Client: The target is a type II toxin-antitoxin system RelE/ParE family toxin from Methanomicrobiales.

Target sequence: MGLYEILVKAGAEKDITRLPYDVVPRILKKIEALSETPIPHGARKVSGTESLYRIRAGDYRIIYEVSHERRQITIVYVRHRHSAYRRL

Starting minibinder: MSDEEKIKLIKLKALHIKLGFQVVGEALLMGRKEKGYSEELIEEFMDKLKILLSIANDIAKSEDLKVVEEKERELLKVADEIEGIKDRILQ

Consultant: The structures and outcomes we discuss are computed predictions, plausible but unverified by measurement.

Client: The binder's Lys18 forms a salt bridge with the target's Glu13. Is K18E favourable or unfavourable for binding?

Consultant: Strongly unfavourable, by prediction. The mutant has no reliable bound position, probably because an attraction becomes a repulsion between acids. The starting design remains the parent, the best design so far.

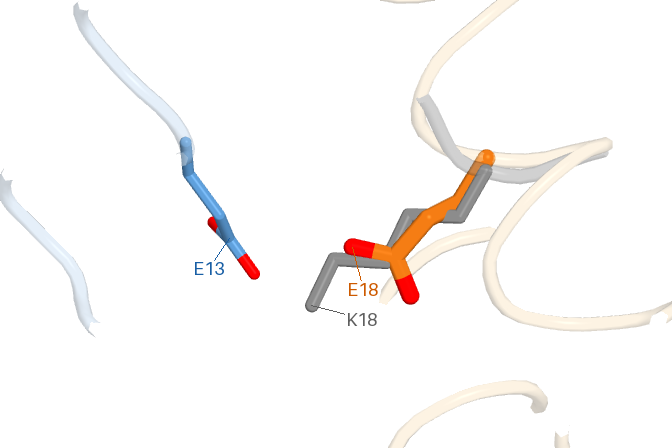
K18E overlaid on the parent's pose near the target's Glu13, with the old side chain gray, the new one orange and target residues blue. The close-ups each come from a single predicted structure, whose polar contacts are dashed; some don't hold up in repeat predictions, and the text doesn't count them.

Client: The binder's Leu15 rests against the target's Ile6 and Val8. Is the effect of L15F on affinity positive, negative or null?

Consultant: Negative, with a large predicted loss. No convincing complex emerges, suggesting that this hydrophobic patch on the target's strand accommodates leucine but not a bulky ring.

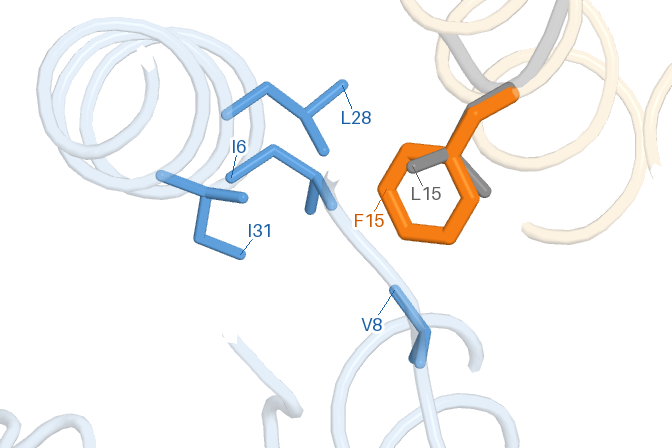
L15F on the parent's pose, with the target's Ile6, Val8, Leu28 and Ile31.

Client: The binder's Lys8 lies against the target's Leu3, hydrogen-bonds to its backbone and sits near the target's Arg71. The binder's Glu26 grazes the target's Thr17 and Arg18. Is K8F+E26N neutral?

Consultant: No, it is predicted to be very detrimental, and the docking becomes uncertain. Phenylalanine's side chain cannot donate a hydrogen bond, which may matter, but this mutant alone cannot separate the edits.

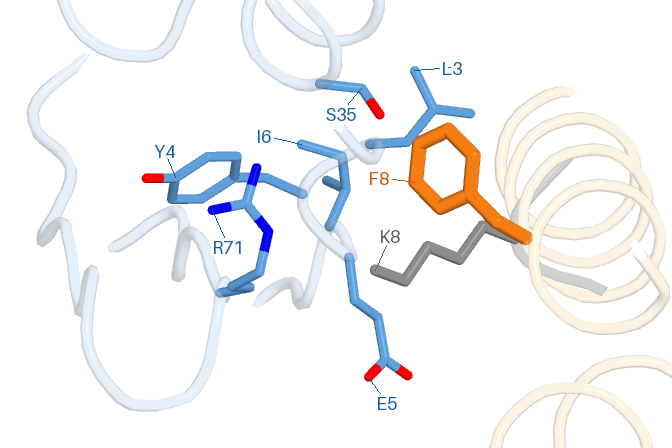
K8F on the parent's pose, with target residues including Leu3 and Arg71.

Client: The binder's His16 touches the target's Leu28 and hydrogen-bonds to its Glu32, while the binder's Gln22 meets the target's Thr17. Which binds more tightly, H16W+Q22Y or the parent?

Consultant: The parent, by a wide predicted margin. The mutant cannot be placed reliably. Larger rings may crowd the interface or cost the hydrogen bond, and either edit could be responsible.

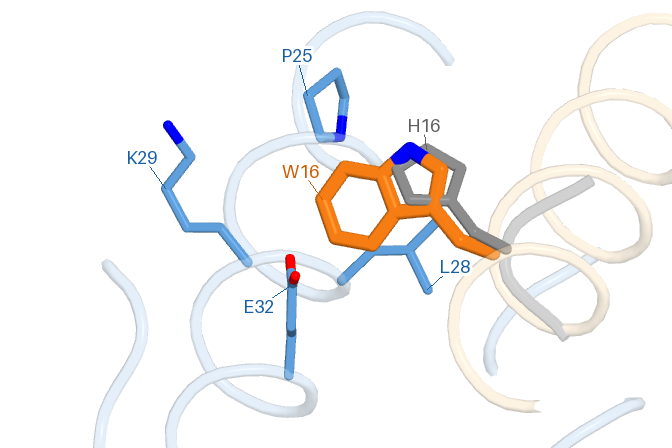
H16W with the target's Pro25, Leu28, Lys29 and Glu32.

Client: The binder's Glu5 brushes the target's Met1, Gly2 and Leu3, and its Lys18 pairs with the target's Glu13. Is E5K+K18E likely to reinforce the interaction?

Consultant: No, it likely undermines it severely, leaving no dependable pose. K18E does comparable damage alone, and E5K offers no evident rescue.

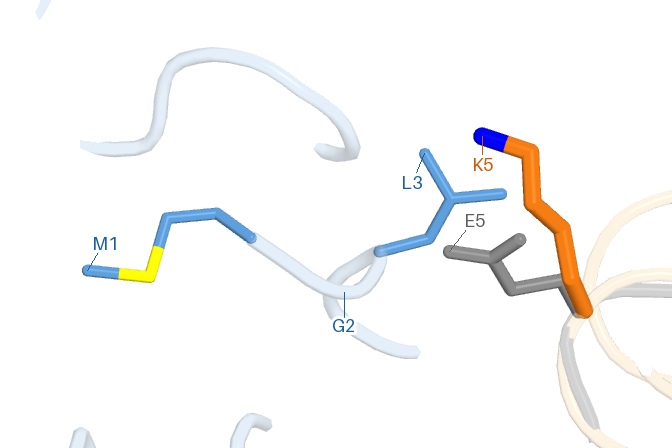
E5K on the parent's pose, beside the target's Met1, Gly2 and Leu3.

Client: The binder's Val23 nestles against the target's Ile16, Thr17 and Val24. Does V23A favour binding or disfavour it?

Consultant: It disfavours it in the predictions, and the bound arrangement is uncertain. Alanine is probably too small to fill this largely hydrophobic spot.

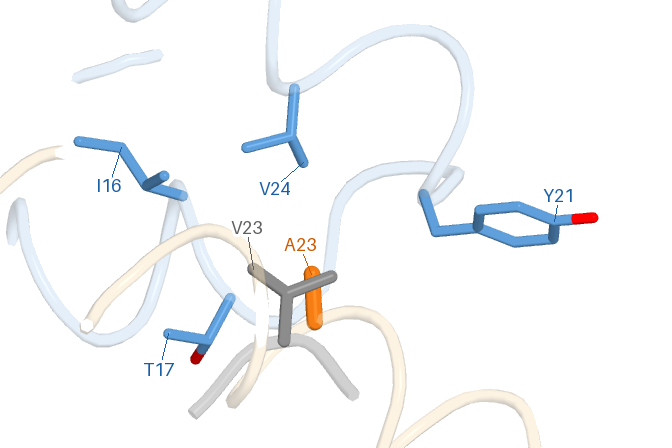
V23A with the target's Ile16, Thr17, Tyr21 and Val24.

Client: Is H16D favourable or unfavourable? It replaces the histidine that contacts the target's Leu28 and Glu32.

Consultant: It is predicted to be highly unfavourable, with no trustworthy pose. Aspartate would put a negative charge near the target's Glu32 and remove the ring that covers its Leu28.

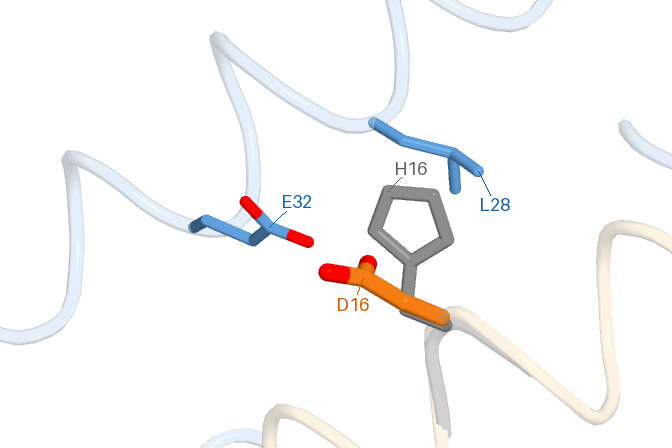
H16D on the parent's pose, with the target's Leu28 and Glu32.

Client: L9K+H16D changes that histidine along with the binder's Leu9, which touches the target's Leu3. Is the effect positive, negative or null?

Consultant: Sharply negative for predicted affinity, again without a settled complex. H16D is enough to explain that, so the part played by L9K is unclear.

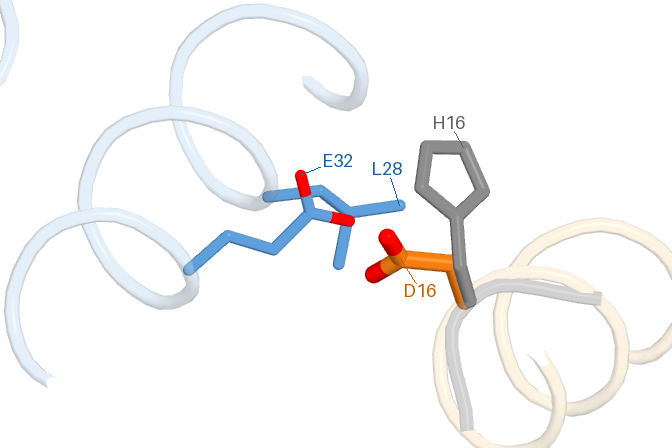
H16D from L9K+H16D on the parent's pose, with the target's Leu28 and Glu32.

Client: The binder's Glu26 only skims the target's Thr17 and Arg18. Is E26S neutral as far as binding goes?

Consultant: No, it is computed to be very detrimental, and the binder's placement becomes doubtful. Those faint original contacts don't explain so large a loss.

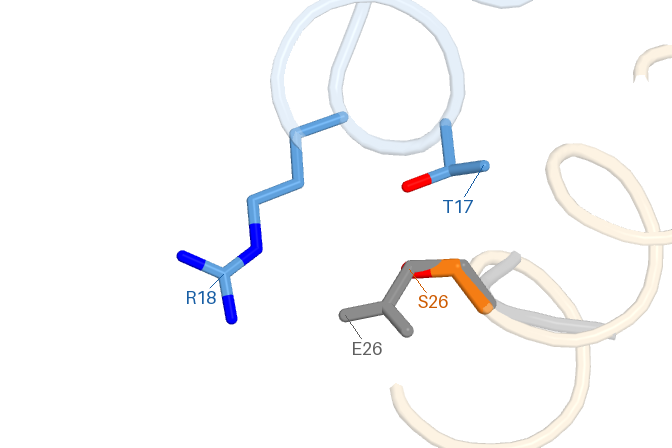
E26S on the parent's pose, near the target's Thr17 and Arg18.

Client: L15Y+H16E replaces the leucine against the target's Ile6 and Val8 and the histidine against its Leu28 and Glu32. Does mutant or parent bind more tightly?

Consultant: The parent is expected to, by far. The mutant finds no clear binding position. Crowding by tyrosine and repulsion from the target's Glu32 are both plausible causes.

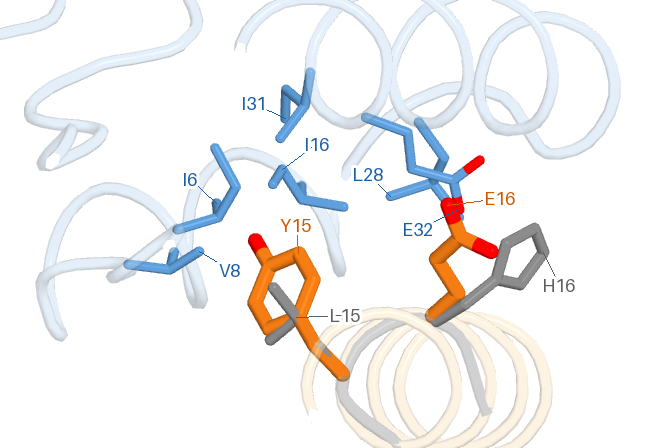
L15Y+H16E on the parent's pose, with target residues including Ile6, Val8, Leu28 and Glu32.

Client: Is E26N alone likely to reinforce the interaction, where glutamate hardly reaches the target's Thr17 and Arg18?

Consultant: Yes, it likely does, and this mutant becomes the parent. The binder's Asn26 settles against the target's Thr17 and hydrogen-bonds to its backbone. Serine also removes the charge yet fares badly, so the amide's reach and geometry probably matter. This also points to K8F as the harmful edit in K8F+E26N.

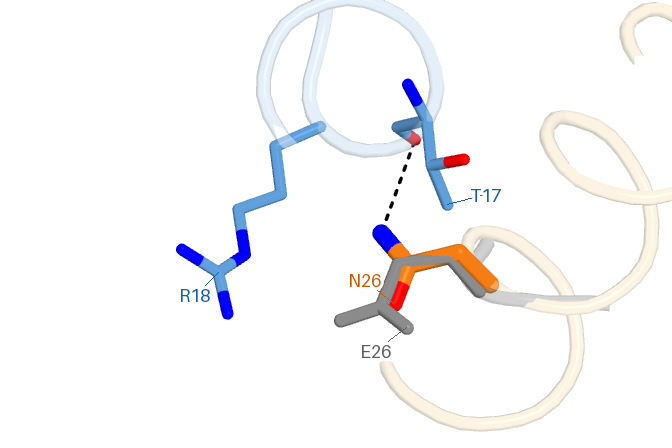
E26N with the target's Thr17 and Arg18.

Client: The binder's Val23 now touches the target's Ile16, Thr17, Tyr21 and Val24, and its Lys18 still pairs with the target's Glu13. Does K18Y+V23Q favour binding or disfavour it?

Consultant: It heavily disfavours predicted binding, with no credible pose. Losing the salt bridge and putting a polar amide into a hydrophobic patch could each contribute.

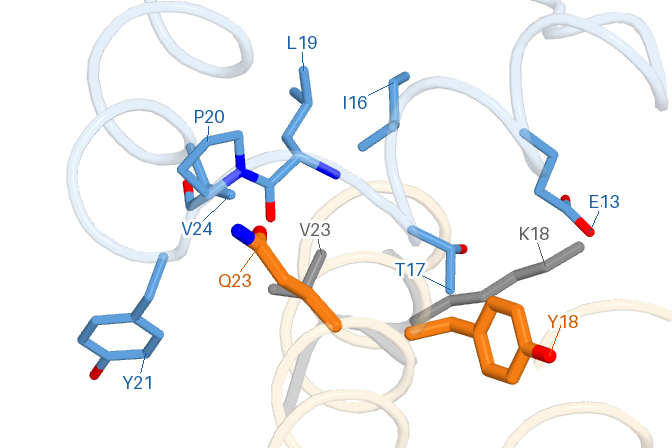
K18Y+V23Q on the parent's pose, with target residues including Glu13, Ile16, Tyr21 and Val24.

Client: Is K18H, which replaces that same partner of the target's Glu13, favourable or unfavourable?

Consultant: Very unfavourable, as modelled, and the docking is unreliable. Histidine is shorter than lysine and mostly uncharged, so it probably cannot sustain the salt bridge.

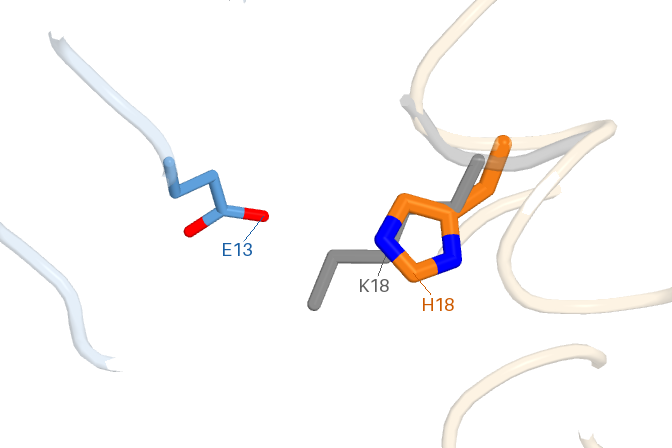
K18H with the target's Glu13.

Client: The binder's His16 leans on the target's Leu28 and Glu32, hydrogen-bonding to the latter. Is the effect of H16E positive, negative or null?

Consultant: Negative for predicted affinity. The binder's Glu16 sits close to the target's Glu32, apparently trading a hydrogen bond for repulsion. The binder's Gln22 also loses a contact with the target's Glu13.

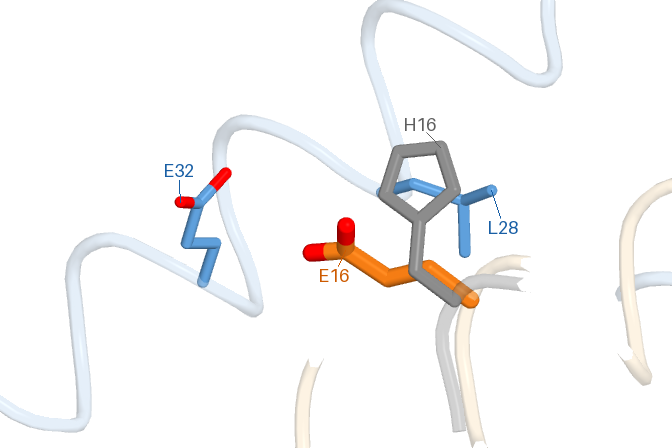
H16E with the target's Leu28 and Glu32.

Client: Leu53, on the binder's second helix, makes no lasting contact with the target. Is L53K neutral?

Consultant: No, it is predicted to be beneficial, and it joins E26N in the parent. The new lysine has no stable target contact either, though the binder's Gln22 gains a hydrogen bond to the target's Thr17 and stops packing against its Glu13. The benefit may be indirect; the contacts don't settle it.

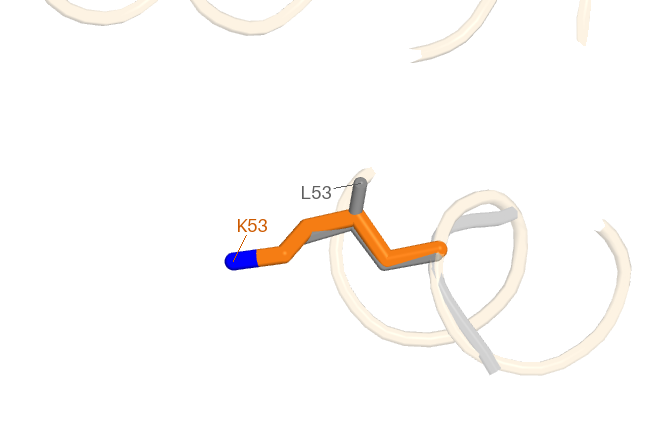
L53K, with no target residue near enough to show.

Client: The binder's Leu9 lies against the target's Leu3. Which binds more tightly, L9Q or the parent?

Consultant: The parent does, in the predictions. Glutamine still reaches the target's Leu3, but a polar side chain is probably a poorer partner for it.

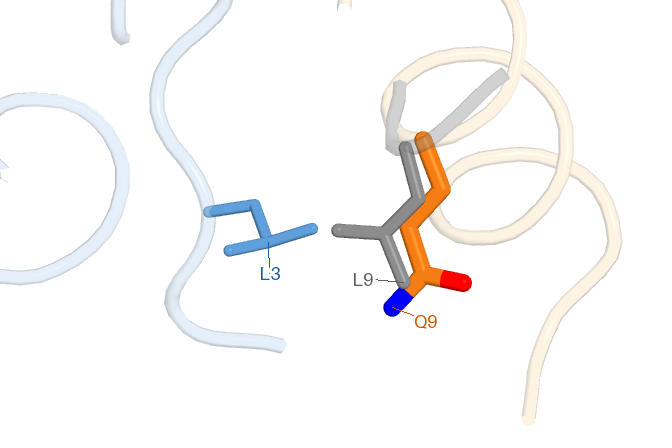
L9Q with the target's Leu3.

Client: In this parent, Gln22 hydrogen-bonds to the target's Glu13 and Thr17, and Glu63, in a binder loop, sits near the target's Glu5. Is Q22L+E63D likely to reinforce the interaction?

Consultant: Yes, it is likely reinforced, and both edits pass into the parent. The binder's Leu22 packs against the target's Glu13, while its Leu19 loses that contact and its Lys53 gains a salt bridge to the same glutamate. The binder's shorter Asp63 has no persistent target contact, which may ease repulsion. Neither edit can be credited alone.

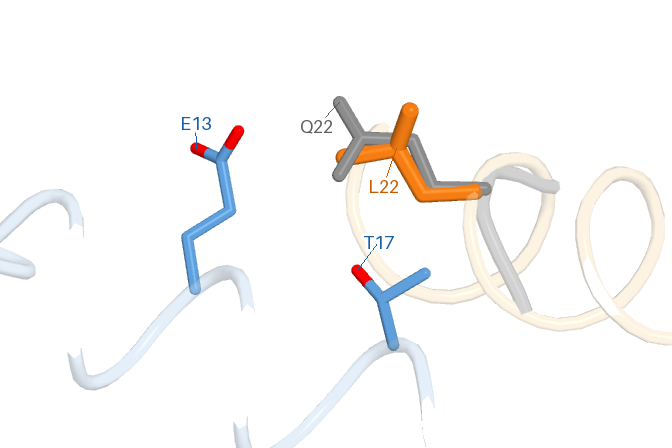
Q22L with the target's Glu13 and Thr17.

Client: The binder's His16 still contacts the target's Leu28 and Glu32. Does H16D favour or disfavour binding in this parent?

Consultant: It is predicted to disfavour it greatly. The binder's Asp16 lies near the target's Glu32, and the gains elsewhere apparently cannot offset the like charges and lost histidine contacts.

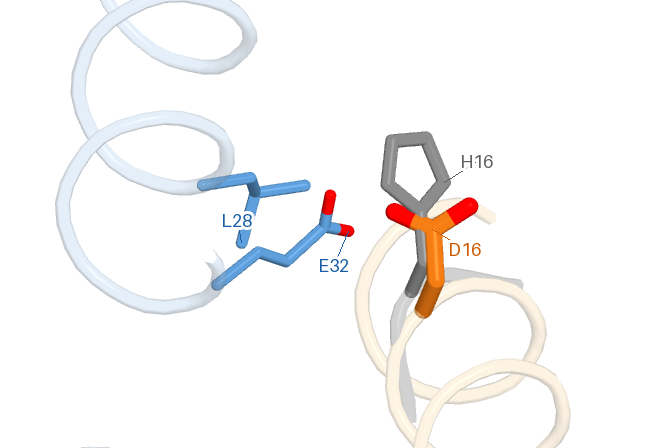
H16D with the target's Leu28 and Glu32.

Client: The binder's Lys13 has no consistent contact with the target. Is K13R favourable or unfavourable?

Consultant: Neither; it looks neutral in the predictions, so the parent stays. Arginine keeps the charge and likewise has no regular partner. The binder's His16 adds packing against the target's Glu32, and its Asn26 regains the hydrogen bond to the target's Thr17 backbone, without evident benefit.

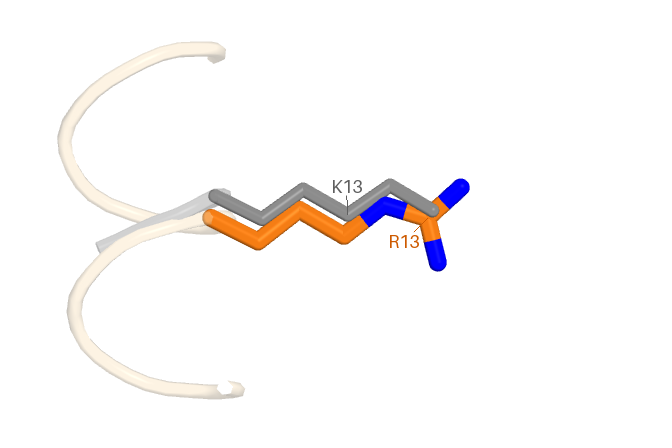
K13R, with no target residue near enough to show.

Client: Which design is best overall?

Consultant: The one carrying Q22L+E26N+L53K+E63D, which is predicted to bind far better than the start and has a confidently modelled interface.

Its sequence: MSDEEKIKLIKLKALHIKLGFLVVGNALLMGRKEKGYSEELIEEFMDKLKILKSIANDIAKSDDLKVVEEKERELLKVADEIEGIKDRILQ

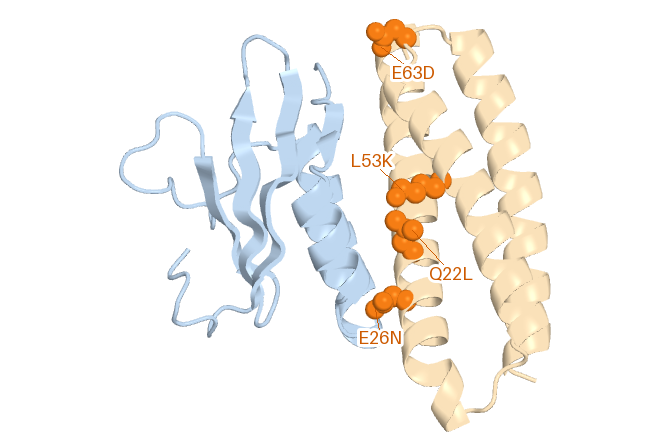
The final complex, with the target pale blue, the binder pale orange and side chains that differ from the start as orange spheres.

Client: What does this target want from a binder?

Consultant: The predictions favour an interface carried by the binder's first helix, with closely fitting aliphatic side chains. Leu9 covers the target's Leu3, Leu15 its Ile6 and Val8, and Val23 the patch around its Ile16 and Val24. The binder's Leu12 and Leu19 add packing, and its Lys11 pairs with the target's Glu5, though no mutant tests these three.

Around that core, they favour specific polar partners on the binder: Lys8 for the target's Leu3 backbone, His16 for its Glu32, Asn26 for its Thr17 and Lys18 for its Glu13. The binder's Lys53 and Leu22 also meet that glutamate, although Leu22 is supported only together with Asp63.

They argue against acids at binder position 16, replacing the lysine at 18, aromatic rings at 8 or 15, glutamine at 9, alanine at 23 and serine at 26.